User: The target is an ATP-dependent RNA helicase from Laurasiatheria.

Target sequence: MNLSRVLCFTNSRENSHRLFLLVQAFGGVRVADFSSRYGPGQGGKGRVSLLISTDATARGIDVQGVQLVVNYDAPQYLRTYVHRVGRTARAGKSGQAFTLLLEVQERRFVRMLREGGVPRLERHDAPSELLQPLVPRYQEALSQLERAVREEQRQKAA

Starting minibinder: MKKPRFVFYTQYFYDDDDDDKYKSSEEIKNLMKEAIQSSEDPDSEYAILAILILFPELYYYYINN

In silico complex, binder last:
């Protein structure tokens, strides 16, 4: 059985933490931030569908059978991209990678991958109309994230 | 006010599990739609993908305002 379906990379621990809180507040997804929730000796297999990580914390992960890699924050270097996507294609199995980009990042990302010999990439527009039914849940989750971030900042200032 | 536009790129890794596993834009959208509408497996990979795509579309806009 797969322990994780999706491995999602961000570029910083803060971004990983914030994304984790947002997904958790959104609900319906078994999500973990790698540093604190992945514990093989906790009395049973975790049922984690989404694992969020940075490049640094991912070095401590021995994740097998990941079906998708998502680059939530686009990698700035080809080597980073290759290391991330290699998590899905281990042991000769096929895999998929998805990279989320702002439009302003697109040309540099595509050039980097093409010059690095990465095979043809497929471009997709965000399906905004399809996502509309989720917007109310997202807005509530965002409100909860804002509260959580303020609470963390108060604890740090103390 | 114009929202920041997001796109996404897919890459399939070369394997011999039949090249027919490639999925078009329309197929990916249909898989996400089915995953969003079905409550049987809210943790499916395409349900998760839809949620993650939603977040950049709206997350950037809301947290900066």

Advisor: All structures and outcomes here come from computation, not experiment.

User: The first round pairs L49Y and F55W in the binder's second helix. Leu49 touches the target's Phe98, and Phe55 its Leu19, Leu22, Val23, Phe26 and Tyr138. Is predicted binding tightened or loosened?

Advisor: Seemingly neither, so the starting design remains the incumbent. Tyr49 adds target Val70, while Trp55 trades Leu19, Val23 and Phe26 for Tyr72 and Leu145. The larger rings appear to redistribute packing without improving it.

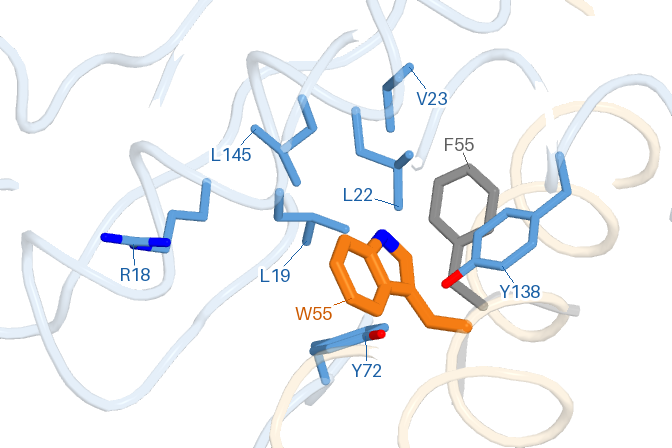
F55W near target Leu22, Tyr72 and Tyr138, with the old side chain gray, the new one orange and target residues blue. In every panel, a dashed line is a polar contact in that particular model; the description keeps to bonds found in a majority of the models.

User: In the binder's strand, Thr10 touches target Phe98 and hydrogen-bonds to His124. Lys33, in the first helix, meets target Leu130. Do T10L and K33M cost any predicted binding?

Advisor: No, modelled binding holds, and the incumbent stays. Leu10 loses that hydrogen bond but reaches target Gln96, perhaps compensating. Met33 still meets Leu130.

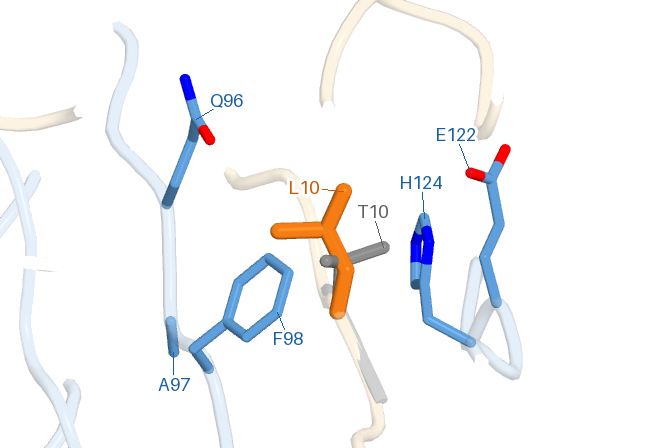
T10L with target Gln96, Phe98 and His124.

User: Strand residue Phe6 rests against target Leu101 and Leu102, and second-helix Leu58 against Val135 and Tyr138. Do F6I and L58R enhance predicted binding?

Advisor: Yes, they do in the model, and this becomes the incumbent. Ile6 gives up Leu101 but gains packing and a backbone hydrogen bond with target Ala126. Arg58 retains only Tyr138. A beta-branched residue may favor strand pairing, though neither substitution is tested alone.

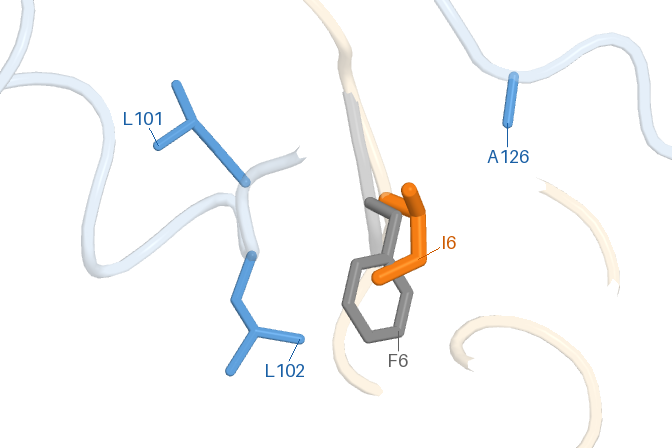
F6I with target Leu101, Leu102 and Ala126.

User: Pro56, in the second helix, touches target Tyr72. Is P56K worth synthesizing for tighter binding?

Advisor: Likely so: predicted binding improves, making this the incumbent. Lys56 hydrogen-bonds with Tyr72, including through its own backbone, touches target Leu100 and forms a salt bridge with Asp73. Removing proline, which lacks an amide hydrogen and strains helices, may matter more than adding charge.

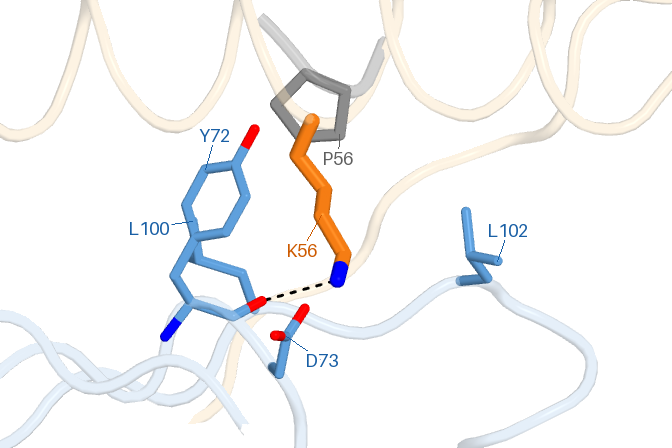
P56K with target Tyr72, Asp73 and Leu100.

User: Thr10 still hydrogen-bonds to target His124, and second-helix Leu54 contacts target Leu131 and Leu134. Identify the predicted impact of T10I with L54P.

Advisor: Computed binding strength decreases, so both are dropped. Ile10 loses the His124 hydrogen bond, and Pro54 exchanges Leu134 for Tyr138. Since leucine is tolerated at position 10, helix distortion by proline is the likelier cause.

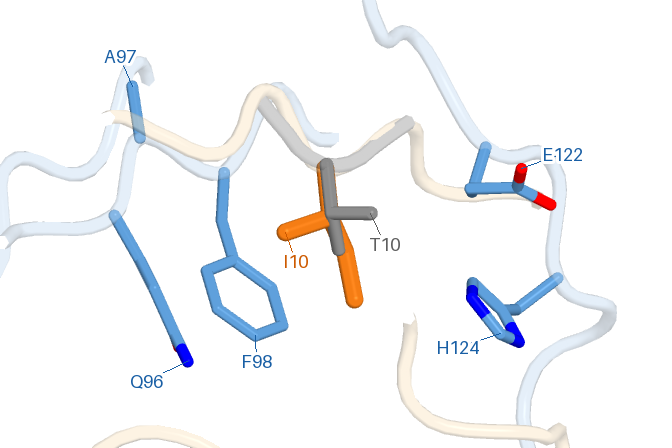
T10I with target Phe98, Glu122 and His124.

User: The incumbent's Arg58 now lies against target Val135 and Tyr138. With R58K, is predicted binding tightened or loosened?

Advisor: Neither, by the look of it, and Arg58 stays. Lys58 loses Val135 but keeps Tyr138, adding a backbone hydrogen bond to it. Either long side chain can apparently lie along that ring.

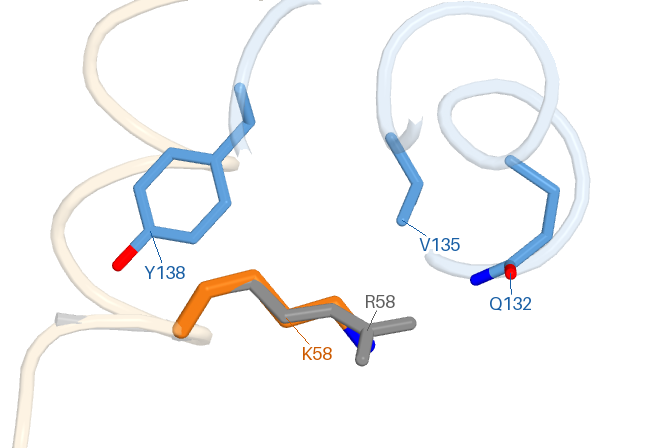
R58K with target Val135 and Tyr138.

User: Next come Q11E, Y14D, I36L and R58L. Strand residue Gln11 hydrogen-bonds to target Tyr81, Ala97 and Pro119. Loop residue Tyr14 touches target Ser94, first-helix Ile36 meets Leu130 and Leu134, and Arg58 meets Val135 and Tyr138. Is there a predicted cost?

Advisor: No, computed binding holds, and none is adopted. Glu11 loses the bond to Pro119's backbone and Leu36 loses Leu130, while Asp14 and Leu58 keep their predecessors' partners. This hints that position 58 needs no charge.

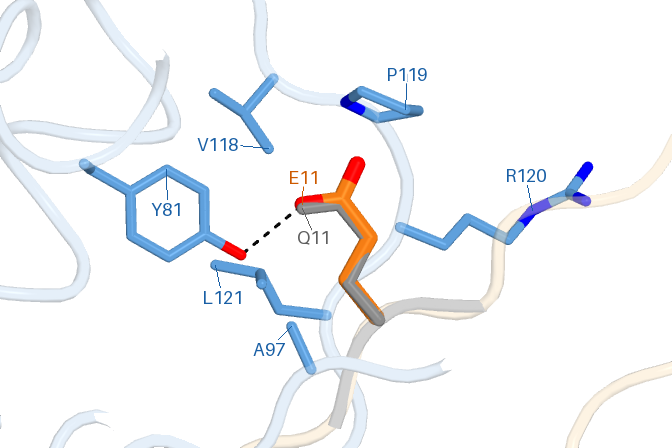
Q11E with target Tyr81, Ala97 and Pro119.

User: The binder's Phe55 now sits among target Leu22, Val23, Phe26, Tyr72 and Tyr138. Does F55N enhance predicted binding?

Advisor: No, it looks unaltered, and Phe55 stays. Asn55 loses Val23 and Phe26 but hydrogen-bonds to both tyrosines. Their hydroxyl groups probably let a polar residue make up for lost hydrophobic contact.

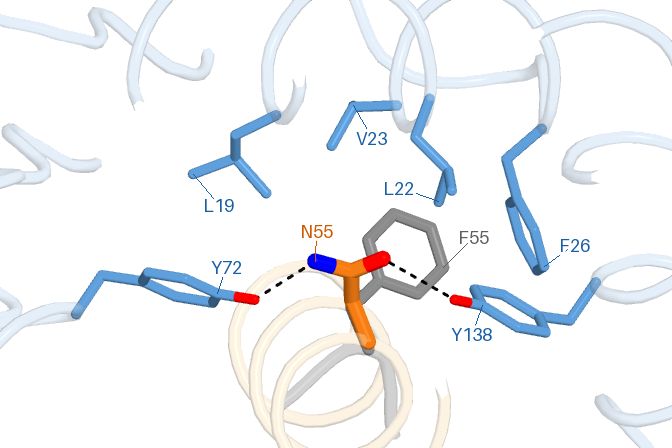
F55N with target Leu22, Phe26, Tyr72 and Tyr138.

User: Second-helix Glu45 touches target Gln67. Is E45Q worth synthesizing?

Advisor: Probably not; predicted binding is unchanged, so the incumbent stands. Gln45 hydrogen-bonds to target Gln96 instead, apparently an even exchange of polar partners.

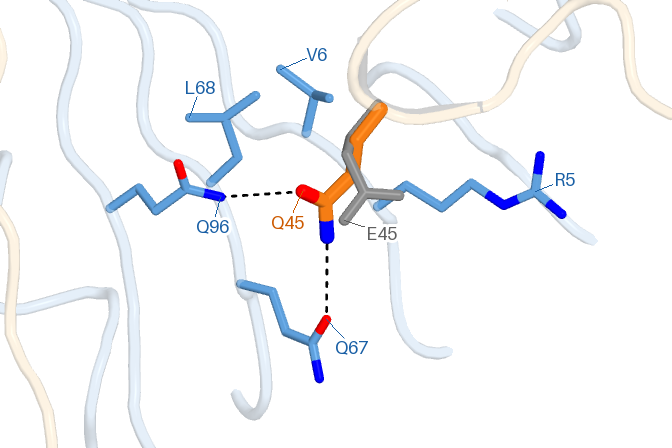
E45Q with target Gln67 and Gln96.

User: The binder's Leu49 contacts target Phe98. Identify the predicted impact of L49M.

Advisor: Modelled binding strength is unaffected, and Leu49 stays. Flexible Met49 keeps Phe98 and reaches target Leu68. As with tyrosine, extra reach into this hydrophobic patch seems to add little.

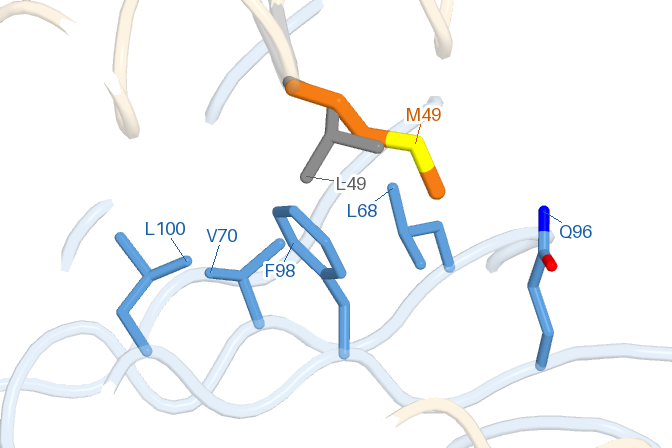
L49M with target Leu68 and Phe98.

User: Thr10 touches target Phe98 and His124, hydrogen-bonding to His124 and, backbone to backbone, Glu122. Does T10S tighten or loosen predicted binding?

Advisor: Seemingly neither, so threonine remains. Ser10 keeps both hydrogen bonds and Phe98, losing only the packing against His124. The methyl group looks dispensable.

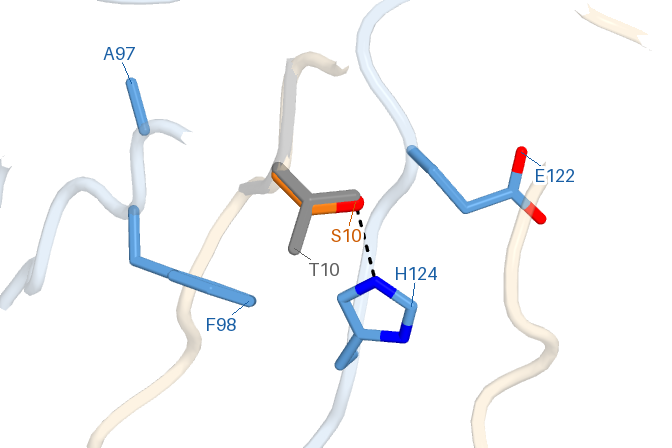
T10S with target Phe98, Glu122 and His124.

User: This round combines Y12H, S25D, I28N and E57R. Strand residue Tyr12 touches target Gln96. In the first helix, Ser25 hydrogen-bonds to target His124, and Ile28 contacts Phe98 and His124. Second-helix Glu57 hydrogen-bonds to target Ser128. Do they cost any predicted binding?

Advisor: Yes, the computed loss is large, and all are discarded. His12 gains a hydrogen bond to Gln96, but Asp25 and Arg57 lose their positions' hydrogen bonds, and Asn28 only grazes the target. Making position 28 polar may loosen the packing around Phe98, though the blame cannot be apportioned.

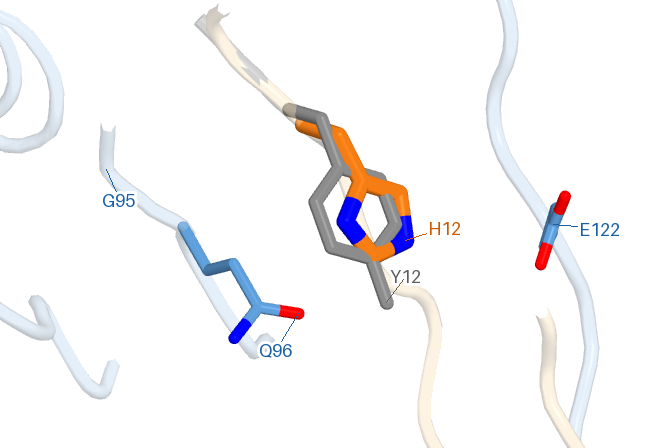
Y12H with target Gly95, Gln96 and Glu122.

User: Second-helix Tyr60 hydrogen-bonds to target Asp73. Does Y60R enhance predicted binding?

Advisor: No, it is unaltered in the model, and Tyr60 stays. Despite the nearby acid, Arg60 finds no lasting partner, suggesting that the original bond contributes little.

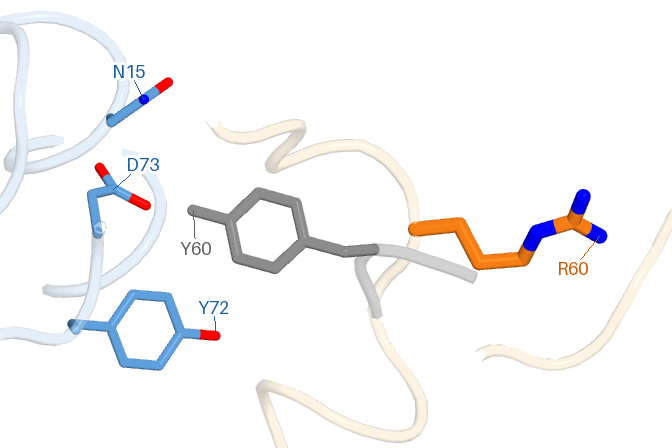
Y60R with target Asn15, Tyr72 and Asp73.

User: Ile6 contacts target Leu102 and Ala126, while Lys56 engages Tyr72, Leu100 and Asp73. Is I6L with K56A worth synthesizing?

Advisor: Probably not; predicted binding is level, and the incumbent stands. Leu6 swaps Leu102 for Leu101. Ala56 loses Leu100 and the salt bridge. The backbone hydrogen bonds to Ala126 and Tyr72 both survive, so these may matter more than branching at position 6 or charge at 56.

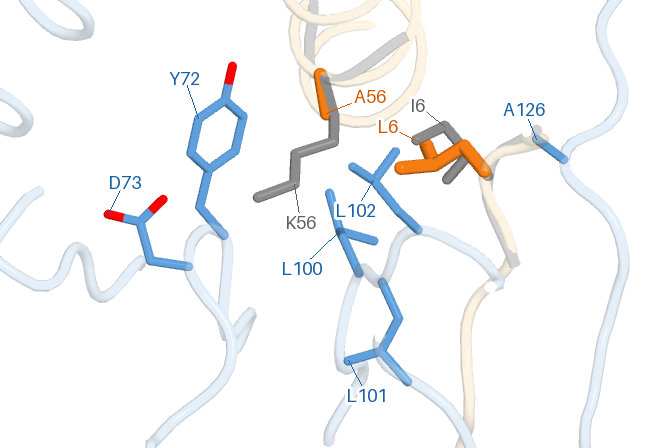
I6L and K56A with target Tyr72, Asp73, Leu101 and Ala126.

User: Now consider R5K, Q11R, Y14G and D15G. The binder's Arg5, just before the strand, pairs backbones with target Glu103. Gln11 hydrogen-bonds to target Tyr81, Ala97 and Pro119, and loop residues Tyr14 and Asp15 touch target Ser94 and Gly92, respectively. Identify the predicted impact.

Advisor: Computed binding strength increases, giving a new incumbent. Lys5 forms salt bridges with target Glu103 and Asp125, despite nearby Arg123. Arg11 keeps the Ala97 backbone bond and lies against target Tyr81, Val118 and Leu121, while the glycines make little contact. Arginine's long hydrocarbon stem or a more flexible loop could help, but no substitution is isolated.

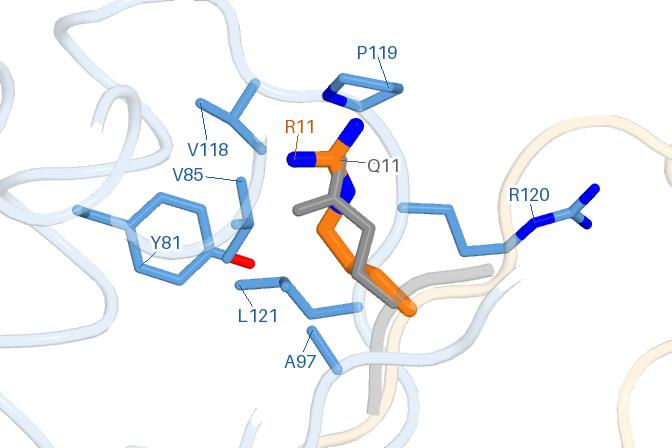
Q11R with target Tyr81, Val118 and Leu121.

User: In this incumbent, Thr10 still engages target Phe98, Glu122 and His124. With T10S here, is predicted binding tightened or loosened?

Advisor: Again neither, it seems, and Thr10 stays. Serine keeps the hydrogen bonds and sheds the His124 packing, so the neighboring arginine apparently leaves this tolerance intact.

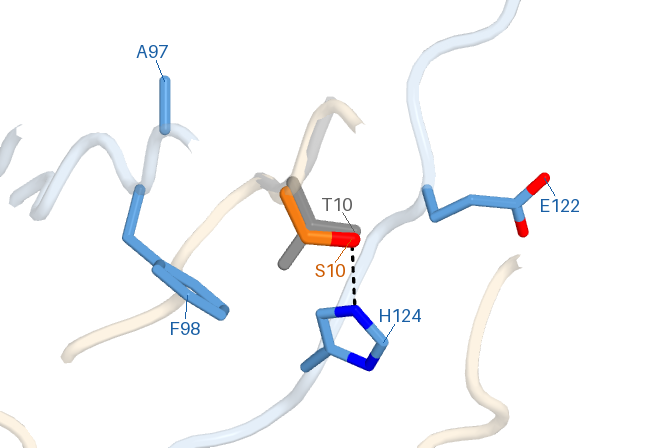
T10S with target Phe98, Glu122 and His124.

User: Pro42, in the loop before the second helix, only brushes target Gly28. Does P42L cost any predicted binding?

Advisor: No, modelled binding holds, and the incumbent stays. Leu42 contacts target Phe26 and bonds backbone to backbone with Gly28. However, the binder's Asp41 and Asp43 lose their salt bridges to target Arg5, possibly cancelling the gain.

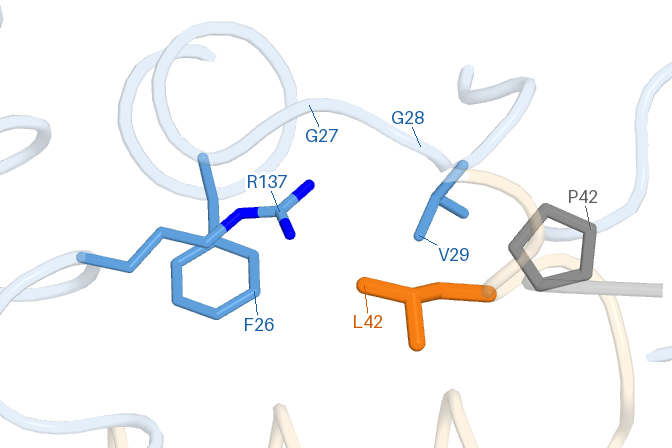
P42L with target Phe26 and Gly28.

User: First-helix Lys29 touches target Pro127. Does K29N enhance predicted binding?

Advisor: No, it looks unaltered, so Lys29 stays. Asn29 touches Pro127 too, suggesting that this contact needs neither length nor charge.

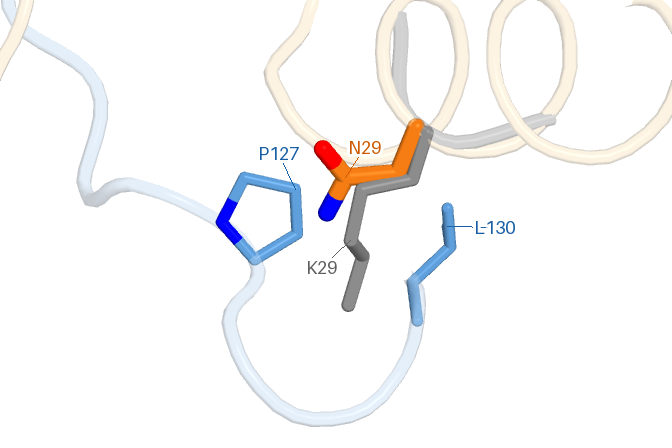
K29N with target Pro127 and Leu130.

User: Which design is best overall, and what does this target want?

Advisor: The best carries R5K, F6I, Q11R, Y14G, D15G, P56K and L58R. It is predicted to bind far better than the start, with a confidently modelled interface.

Final sequence: MKKPKIVFYTRYFGGDDDDDKYKSSEEIKNLMKEAIQSSEDPDSEYAILAILILFKERYYYYINN

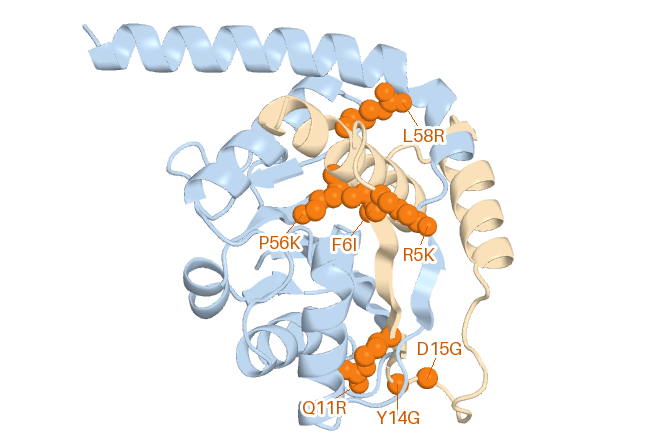
The final complex, with the target pale blue, the binder pale orange and side chains that differ from the start as orange spheres.

The predictions favor a binder whose residues 5 to 13 pair backbones with the target along Gly95 to Glu103 and Glu122 to Ala126. That stretch suits a basic residue at 5, an aliphatic one at 6 and arginine at 11, followed by glycines at 14 and 15, though these gains come in combinations. The binder's Phe8, Tyr9 and Phe13 supply aromatic packing, and its Ile48 and Leu52 cover a hydrophobic patch around target Leu50; none of these is varied.

The clearest single predicted gain comes from replacing Pro56 with lysine, which frees the backbone to bond with target Tyr72. Positions 10, 49, 55 and 58 accept varied side chains, and extra bulk shows no benefit. The predictions argue against proline at 54 or 56, and against jointly disturbing the hydrophobic contact at 28 and the hydrogen bonds at 25 and 57.